# Shaping a minibinder against a Hahella thioesterase

The surface that this binder covers on a thioesterase from Hahella consists of an exposed β-strand edge, a largely nonpolar patch of helix beside it, and a rim of loops. The strand offers backbone hydrogen bonds, the patch offers a place to bury side chains, and the rim mixes polar and nonpolar groups.

Target sequence: MKKSGGYLTLNKIISFAIPFAGRAGFEVTELRRGHLKAKIPLKGNTNHINSMYAGALFTLAEIPGGVMAIYEFGADYYPVLKEMSIKFYVPVKSDSCVEFDMSEEEMKRILAGAEEDGKCDYTLSGKVYDAQGQLVAETQNYYQLRKKKI

Starting binder, 68 residues: MERESLTLDELLLILQIASNFIDDLQETGQSVTVKVYREGNNLVVIFKFKDKNGREEEIVVKVKRDKR

The two are predicted to dock like this:
Amino acid sequence: MKKSGGYLTLNKIISFAIPFAGRAGFEVTELRRGHLKAKIPLKGNTNHINSMYAGALFTLAEIPGGVMAIYEFGADYYPVLKEMSIKFYVPVKSDSCVEFDMSEEEMKRILAGAEEDGKCDYTLSGKVYDAQGQLVAETQNYYQLRKKKI
Amino acid sequence: MERESLTLDELLLILQIASNFIDDLQETGQSVTVKVYREGNNLVVIFKFKDKNGREEEIVVKVKRDKR
Repeated sequence: MKKSGGYLTLNKIISFAIPFAGRAGFEVTELRRGHLKAKIPLKGNTNHINSMYAGALFTLAEIPGGVMAIYEFGADYYPVLKEMSIKFYVPVKSDSCVEFDMSEEEMKRILAGAEEDGKCDYTLSGKVYDAQGQLVAETQNYYQLRKKKI
Repeated sequence: MERESLTLDELLLILQIASNFIDDLQETGQSVTVKVYREGNNLVVIFKFKDKNGREEEIVVKVKRDKR
């Protein structure tokens, strides 16, 4: 599925489900257990001073949480974003990417808590880089994984 | 769907309003932290940054959601 065009099918699903993401050019570029990378182009997302629009960076940092939750925990659960904190370090003058990682131990804790208690709080930390590899922003996304009811 | 969840539209609206402020702080070499959460019917946005004298500043914006 993902091998013959990278993540073409996944990214089409994301763009269909979240039209703004599609218009902004958001793309997942790596997805495996406990790991996600995504990117957003500078072109089409600049402000009047040719820096990347903060809203585009926020979009890049926000969408991965839902994608990871579906990928890691499956369709019987859903994430609720309770709080988002993003620190912008420097202006972004290039394409941007974000990277999220979760340990196997943390993923097991979250799933067990949501199964046992119906819900479990967790944090996703993301690092945003420019095309030169400079860290330009960091995000802390506070979620609660909830078990779907029948 | 989920009423307690922050929506992407809410987050984008706030960042659209705040974008120039964030860009101006970054152009001067200062970082800015933006925190967003829901408090009752209010969407709370907190901006944390340092002023020109290096002192920590905090601006809190509460957006009331009048449409029930």

Every structure here is computed, and every verdict on binding is a prediction rather than a measurement.

In the starting design, the binder's first strand pairs with the target's edge, V32, V34 and V36 forming backbone hydrogen bonds with target F88, I86 and M84. The binder's first helix runs from target I18 and F20, across G55 and F58, to the loops bearing I49 and P91. Its N-terminal loop lies against target V80 and L81.

Each trial makes substitutions in the binder and is compared with the baseline, the best design up to that point.

## The N-terminal loop and the helix face

Trial 1 combines S5->P and Q30->L, both in loops. Binder S5 rests on target V80 and hydrogen-bonds to the backbone of L81, while binder Q30 only grazes target Y89. The variant ranks about level with the starting design, which remains the baseline. Proline keeps the V80 contact but, having no donor group, loses the hydrogen bond. A new bond from binder S19 to the backbone of target G55 may compensate.

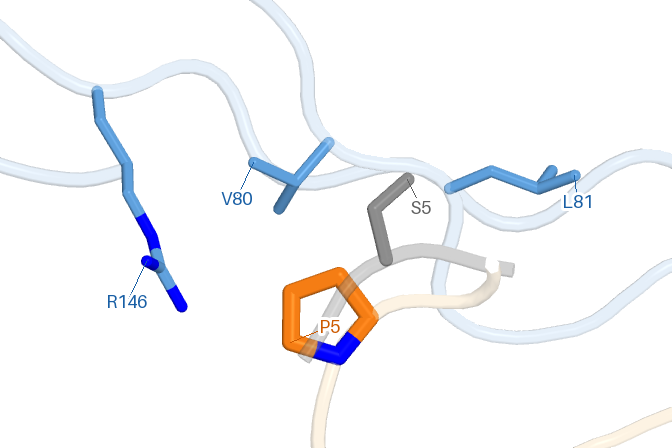
S5->P is shown with the old side chain in gray, the new one in orange, and target V80, L81 and R146 in blue. Only one of the repeated predictions is pictured each time, with dashes for its possible hydrogen bonds; the text follows the consensus of the predictions, so the two can differ.

Trial 2 makes two helix substitutions, L12->I and E27->R. Binder L12 lies against target F20 and G55, and binder E27 against target I49. Predicted binding is essentially unchanged, and neither is kept. Isoleucine holds F20 but loses G55, arginine scarcely reaches I49, and binder N20 gains a hydrogen bond to target H48. These small changes may cancel.

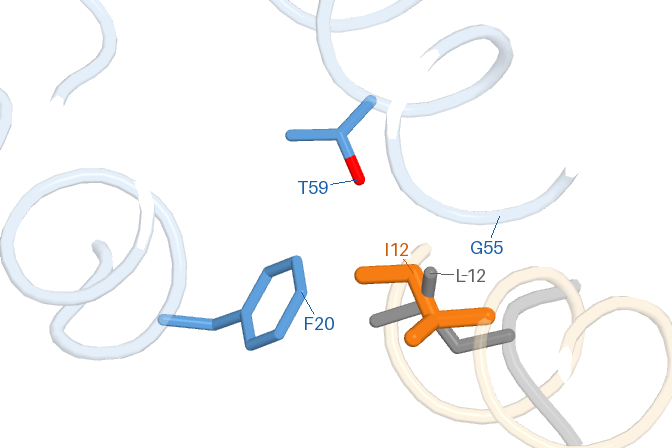
L12->I is shown beside target F20, G55 and T59.

In trial 3, L15->M alters a helix residue seated on target G55 and F58, and Q30->L again replaces the glutamine near target Y89. The modelled interaction is about as strong as before, so the baseline stands. Methionine meets the same partners as leucine, as might be expected of a similarly sized nonpolar group, and binder L30 finds no lasting contact.

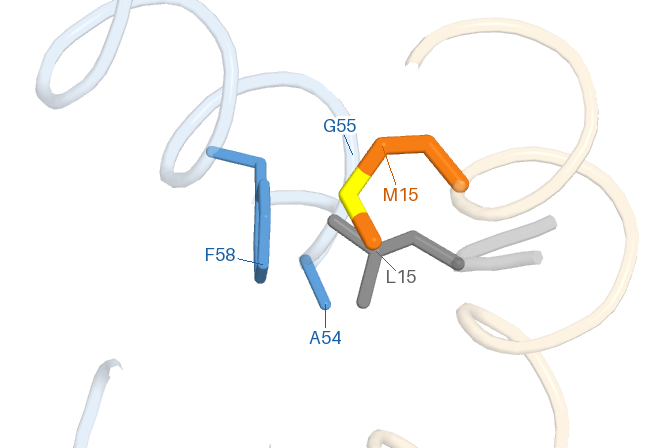
L15->M is shown with target A54, G55 and F58.

Trial 4 pairs E4->S, at a loop position that brushes target V80 and L81, with I22->T, at a helix position resting on target A54 and F88. The ranking hardly moves, and both are set aside. Serine grazes target K82, while threonine retains both of isoleucine's partners, perhaps because it shares the β-branched shape and still presents a methyl group.

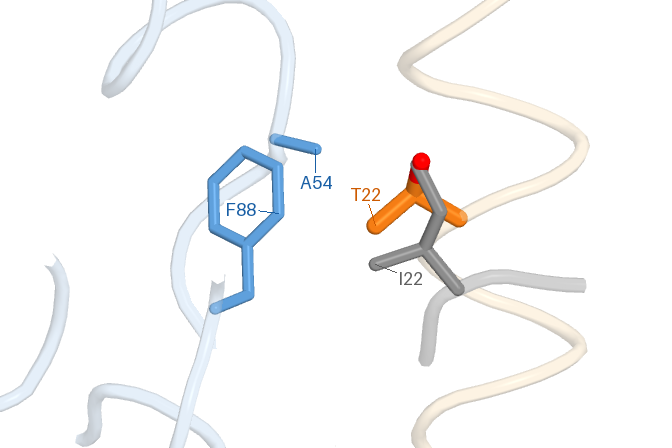
I22->T is shown next to target A54 and F88.

Trial 5 makes L15->H alone, replacing the leucine over target G55 and F58. There is no clear predicted gain or loss, and leucine stays. Histidine leaves F58, touches target Y53 and G55, and hydrogen-bonds to the G55 backbone. A polar bond appears able to make up for lost nonpolar contact at this spot.

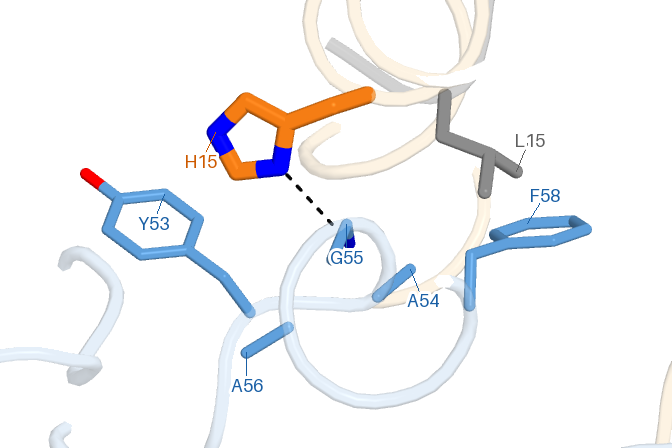
L15->H is shown among target Y53, A54, G55, A56 and F58.

## The paired strand and the ends of the interface

Trial 6 introduces V36->R in the binder's first strand, where valine touches target F58 and pairs its backbone with target M84. The variant ranks far lower and is discarded. It cannot be placed reliably on the target, so its contacts are unknown. Plausibly, a long, charged side chain cannot occupy valine's compact nonpolar site without disturbing the strand pairing.

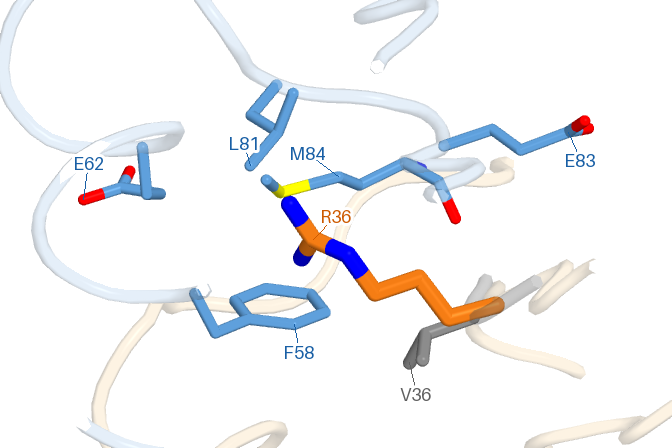
V36->R is laid onto the baseline's pose, with target F58, E62, L81, E83 and M84.

Trial 7 takes E27->R by itself, at the helix position that leans on target I49. The modelled interaction holds steady, and the baseline keeps glutamate. Arginine also lies against I49, which suggests that in this design the contact depends more on the side chain's aliphatic stem than on its charge.

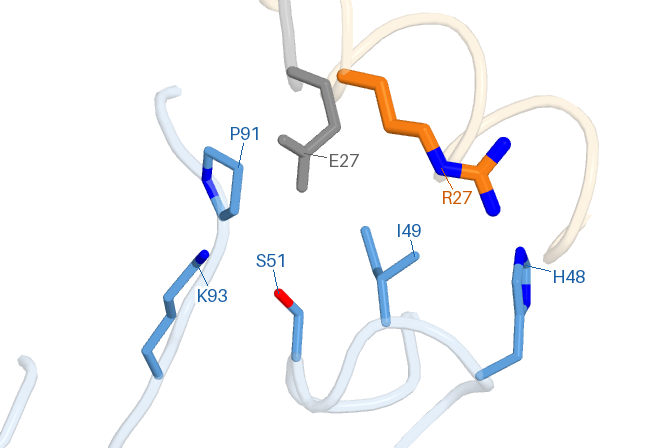
E27->R is shown near target H48, I49, S51, P91 and K93.

In trial 8, L6->M changes a loop residue that touches target L81 and E83 and shares a backbone hydrogen bond with L81. The design ranks about the same and is not adopted. Methionine retains only the packing against L81. The contacts do not explain why losing the rest costs so little.

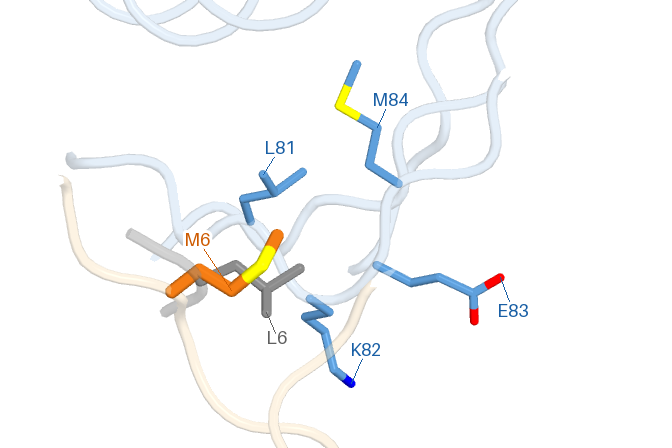
L6->M is shown alongside target L81, K82, E83 and M84.

Trial 9 makes K35->T on the paired strand. The lysine lies across target E83 and S85, forming a salt bridge with E83. This substitution is predicted to strengthen binding, and it enters the baseline. Threonine touches both residues and exchanges the salt bridge for a hydrogen bond to S85. Its short polar reach and its preference for β-strands probably outweigh an ion pair made by a flexible lysine.

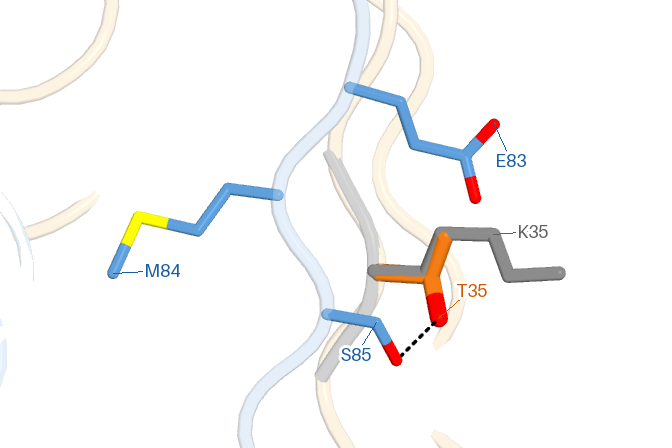
K35->T is shown opposite target E83, M84 and S85.

## The helix from the nonpolar patch to the rim

Trial 10 combines L12->F and L15->A. In the current baseline, binder L12 touches target F20, and binder L15 touches target G55 and F58. The pair ranks higher, and both are carried forward. Phenylalanine reaches target T59 as well as F20, while alanine sits against target A54 and F58. A larger group on one turn and a smaller one on the next may fit the helix better to the surface, although their contributions cannot be separated.

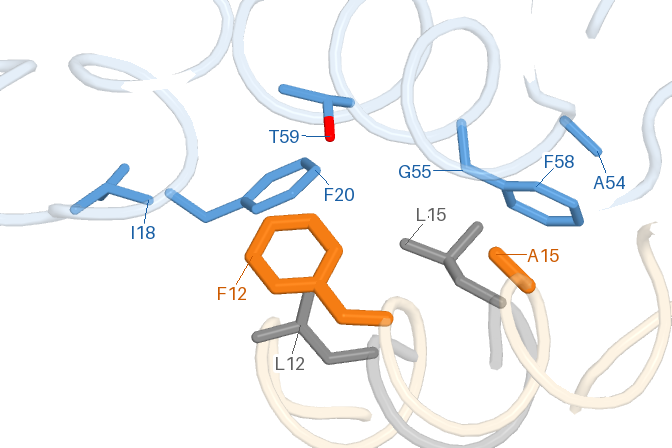
L12->F and L15->A are shown with target I18, F20, A54, G55, F58 and T59.

Trial 11 makes Q26->L toward the end of the helix, where glutamine touches target V90 and P91 and hydrogen-bonds to the V90 backbone. The modelled interaction gets stronger, and leucine joins the baseline. It gives up the hydrogen bond but adds target F88 to those partners, and binder S19 gains a bond to the backbone of target G55. Target F88, V90 and P91 are all nonpolar, so covering them with leucine is likely worth more than the amide's bond.

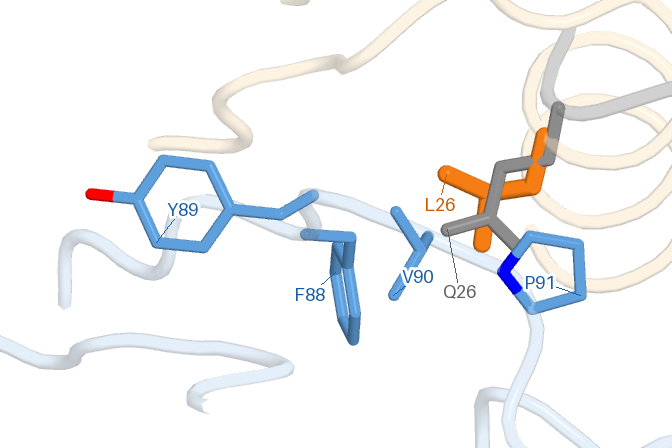
Q26->L is shown beside target F88, Y89, V90 and P91.

Trial 12 brings together S5->D, at the loop residue on target V80, and I22->E, at the helix residue on target A54 and F88. The result is a large predicted loss, and neither is retained. Aspartate keeps V80 and forms salt bridges with target K82 and R146, but glutamate loses F88 and only skims A54. The likelier cause is a carboxylate in a nonpolar site, a harsher change than the uncharged threonine of trial 4, though neither substitution is tested alone.

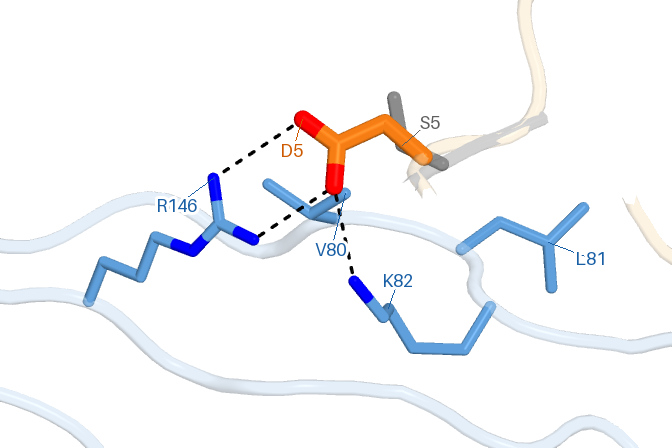
S5->D is shown with target V80, L81, K82 and R146.

## Both faces of the target's edge strand

Trial 13 couples S5->P with T33->E. Binder S5 touches target V80, and binder T33, on the paired strand, touches target K87. A predicted gain follows, and the baseline takes both. Proline stays on V80, while glutamate keeps K87 and adds a hydrogen bond to target S85. That bond and the nearby positive charge may explain the gain, since proline brought no evident benefit in trial 1. The background differs, however, so the credit remains uncertain.

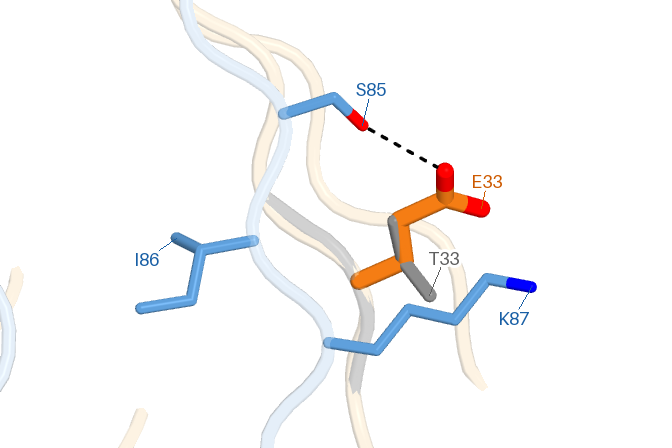
T33->E is shown across from target S85, I86 and K87.

In trial 14, I22->V shortens the side chain on target A54 and F88, and E56->P alters a residue of the binder's third strand that has no stable target contact. The ranking is much the same, leaving the baseline as it is. Valine preserves both contacts, and proline stays clear of the target. As with threonine, an uncharged β-branched residue seems sufficient at binder position 22.

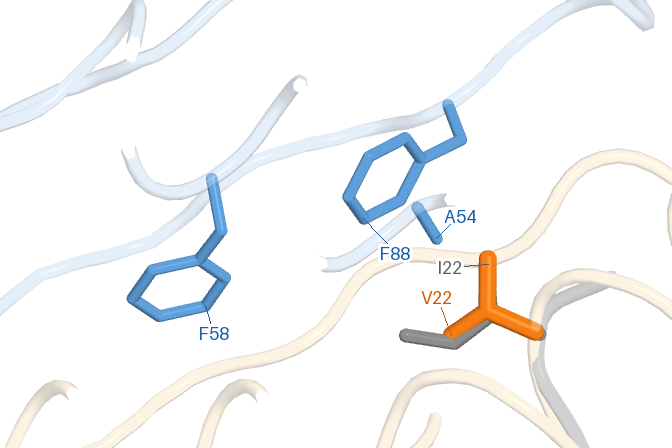
I22->V is shown with target A54, F58 and F88.

Trial 15 makes S31->E in the loop before the paired strand, where serine lies against target Y89. Predicted binding shows little change, and serine remains. Glutamate keeps Y89 and adds a salt bridge with target K87. An ion pair at the periphery may barely repay the cost of displacing water and restraining two flexible side chains.

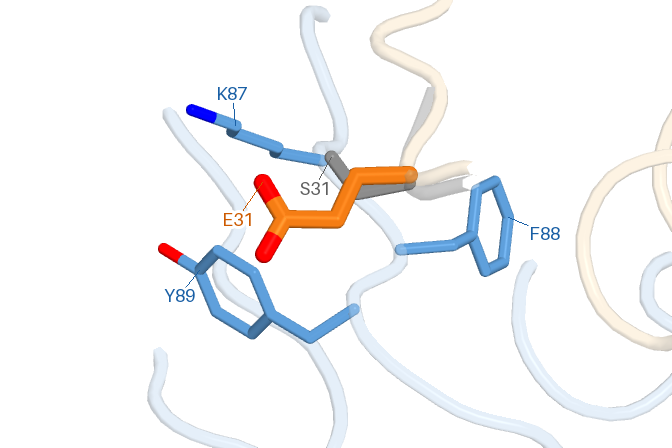
S31->E is shown near target K87, F88 and Y89.

## The loop rim and the middle of the helix

Trial 16 changes two neighbours, L26->Y and E27->T. Binder L26 covers target F88, V90 and P91. In this baseline, binder E27 touches target I49 and P91, hydrogen-bonds to S51 and forms a salt bridge with K93. The modelled interaction gets much weaker, and the pair is dropped. Tyrosine keeps leucine's partners, whereas threonine retains only I49. The lost polar contacts, which glutamate was not making when arginine proved neutral, could be responsible, as could the bulk of the tyrosine.

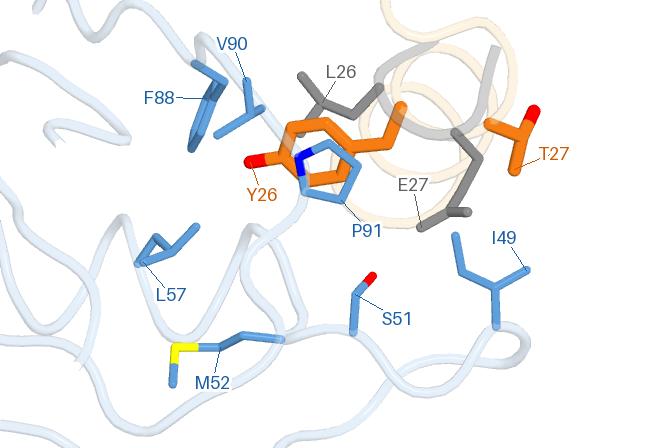
L26->Y and E27->T are shown among target I49, S51, F88, V90 and P91.

Trial 17 introduces A18->L at a mid-helix position with no persistent target contact. The substitution is predicted to weaken binding, so alanine stays. Leucine reaches target A54, F58 and F88, but binder A15 and V34 lose target F58, and binder V32 loses its packing against target F88. The added bulk seems to displace residues that already cover this patch.

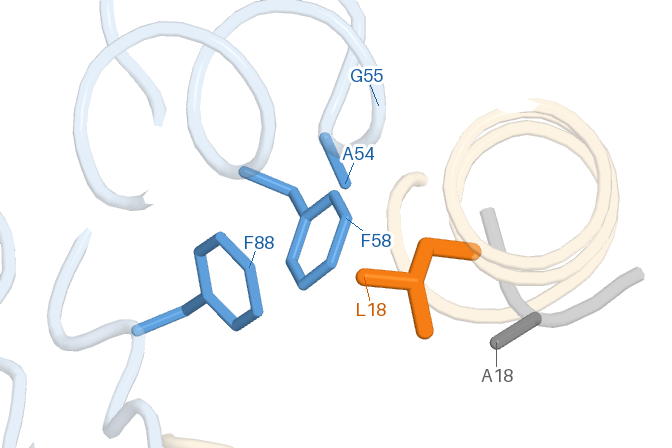
A18->L is shown with target A54, G55, F58 and F88.

Trial 18 combines F12->K, at the residue on target F20, with E27->D, at the residue engaging target I49, S51, P91 and K93. The variant ranks lower and is not kept. Lysine still touches F20 but brings its positive charge close to target R23, and aspartate holds only I49. Charge repulsion and the acid's shorter reach may both contribute.

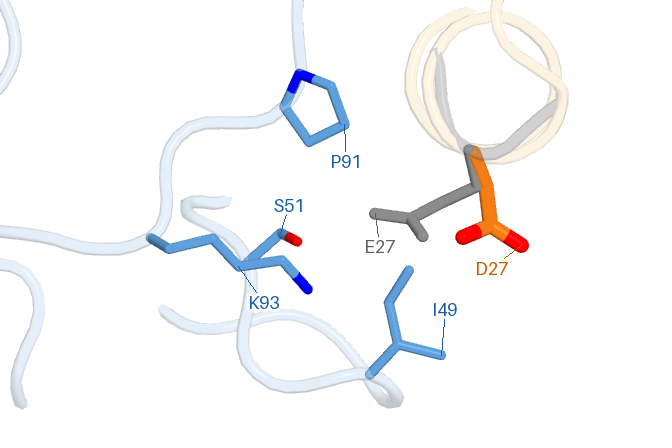
E27->D is shown beside target I49, S51, P91 and K93.

## The interface as a whole

The best design overall is the one from trial 13, which ranks far higher than the start. It carries S5->P, L12->F, L15->A, Q26->L, T33->E and K35->T.

Final binder sequence: MEREPLTLDELFLIAQIASNFIDDLLETGQSVEVTVYREGNNLVVIFKFKDKNGREEEIVVKVKRDKR

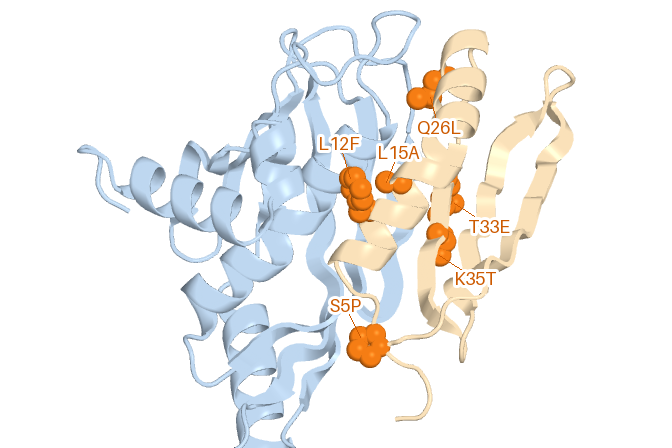
The final complex is shown with the target in pale blue, the binder in pale orange, and the side chains that differ from the start as orange spheres.

The predictions favor a binder that pairs a strand with the target's edge and lays a helix over the adjoining patch. On that strand, compact nonpolar V32, V34 and V36 carry the backbone pairing and face the region of target F58 and F88. The alternating positions suit polar groups, with glutamate at 33 and threonine at 35 both reaching target S85. In the N-terminal loop, binder positions 5 and 6 cover target V80 and L81 and tolerate some variation.

Along the binder's helix, the favored pattern is phenylalanine at 12 together with alanine at 15, a small residue at 18, an uncharged β-branched residue at 22, and leucine at 26. Polar residues complete the fit: binder S19 and D23 hydrogen-bond to the target's backbone, and binder E27 is long enough to reach target S51 and K93.

The clearest things to avoid in the binder are arginine at 36 and added bulk at 18. Paired substitutions also argue, less directly, against charge at 22 or 12, tyrosine at 26 and a shortened side chain at 27. New salt bridges do not reliably improve predicted binding on this surface, which appears to reward nonpolar groups sized to the available space and polar groups that reach a partner.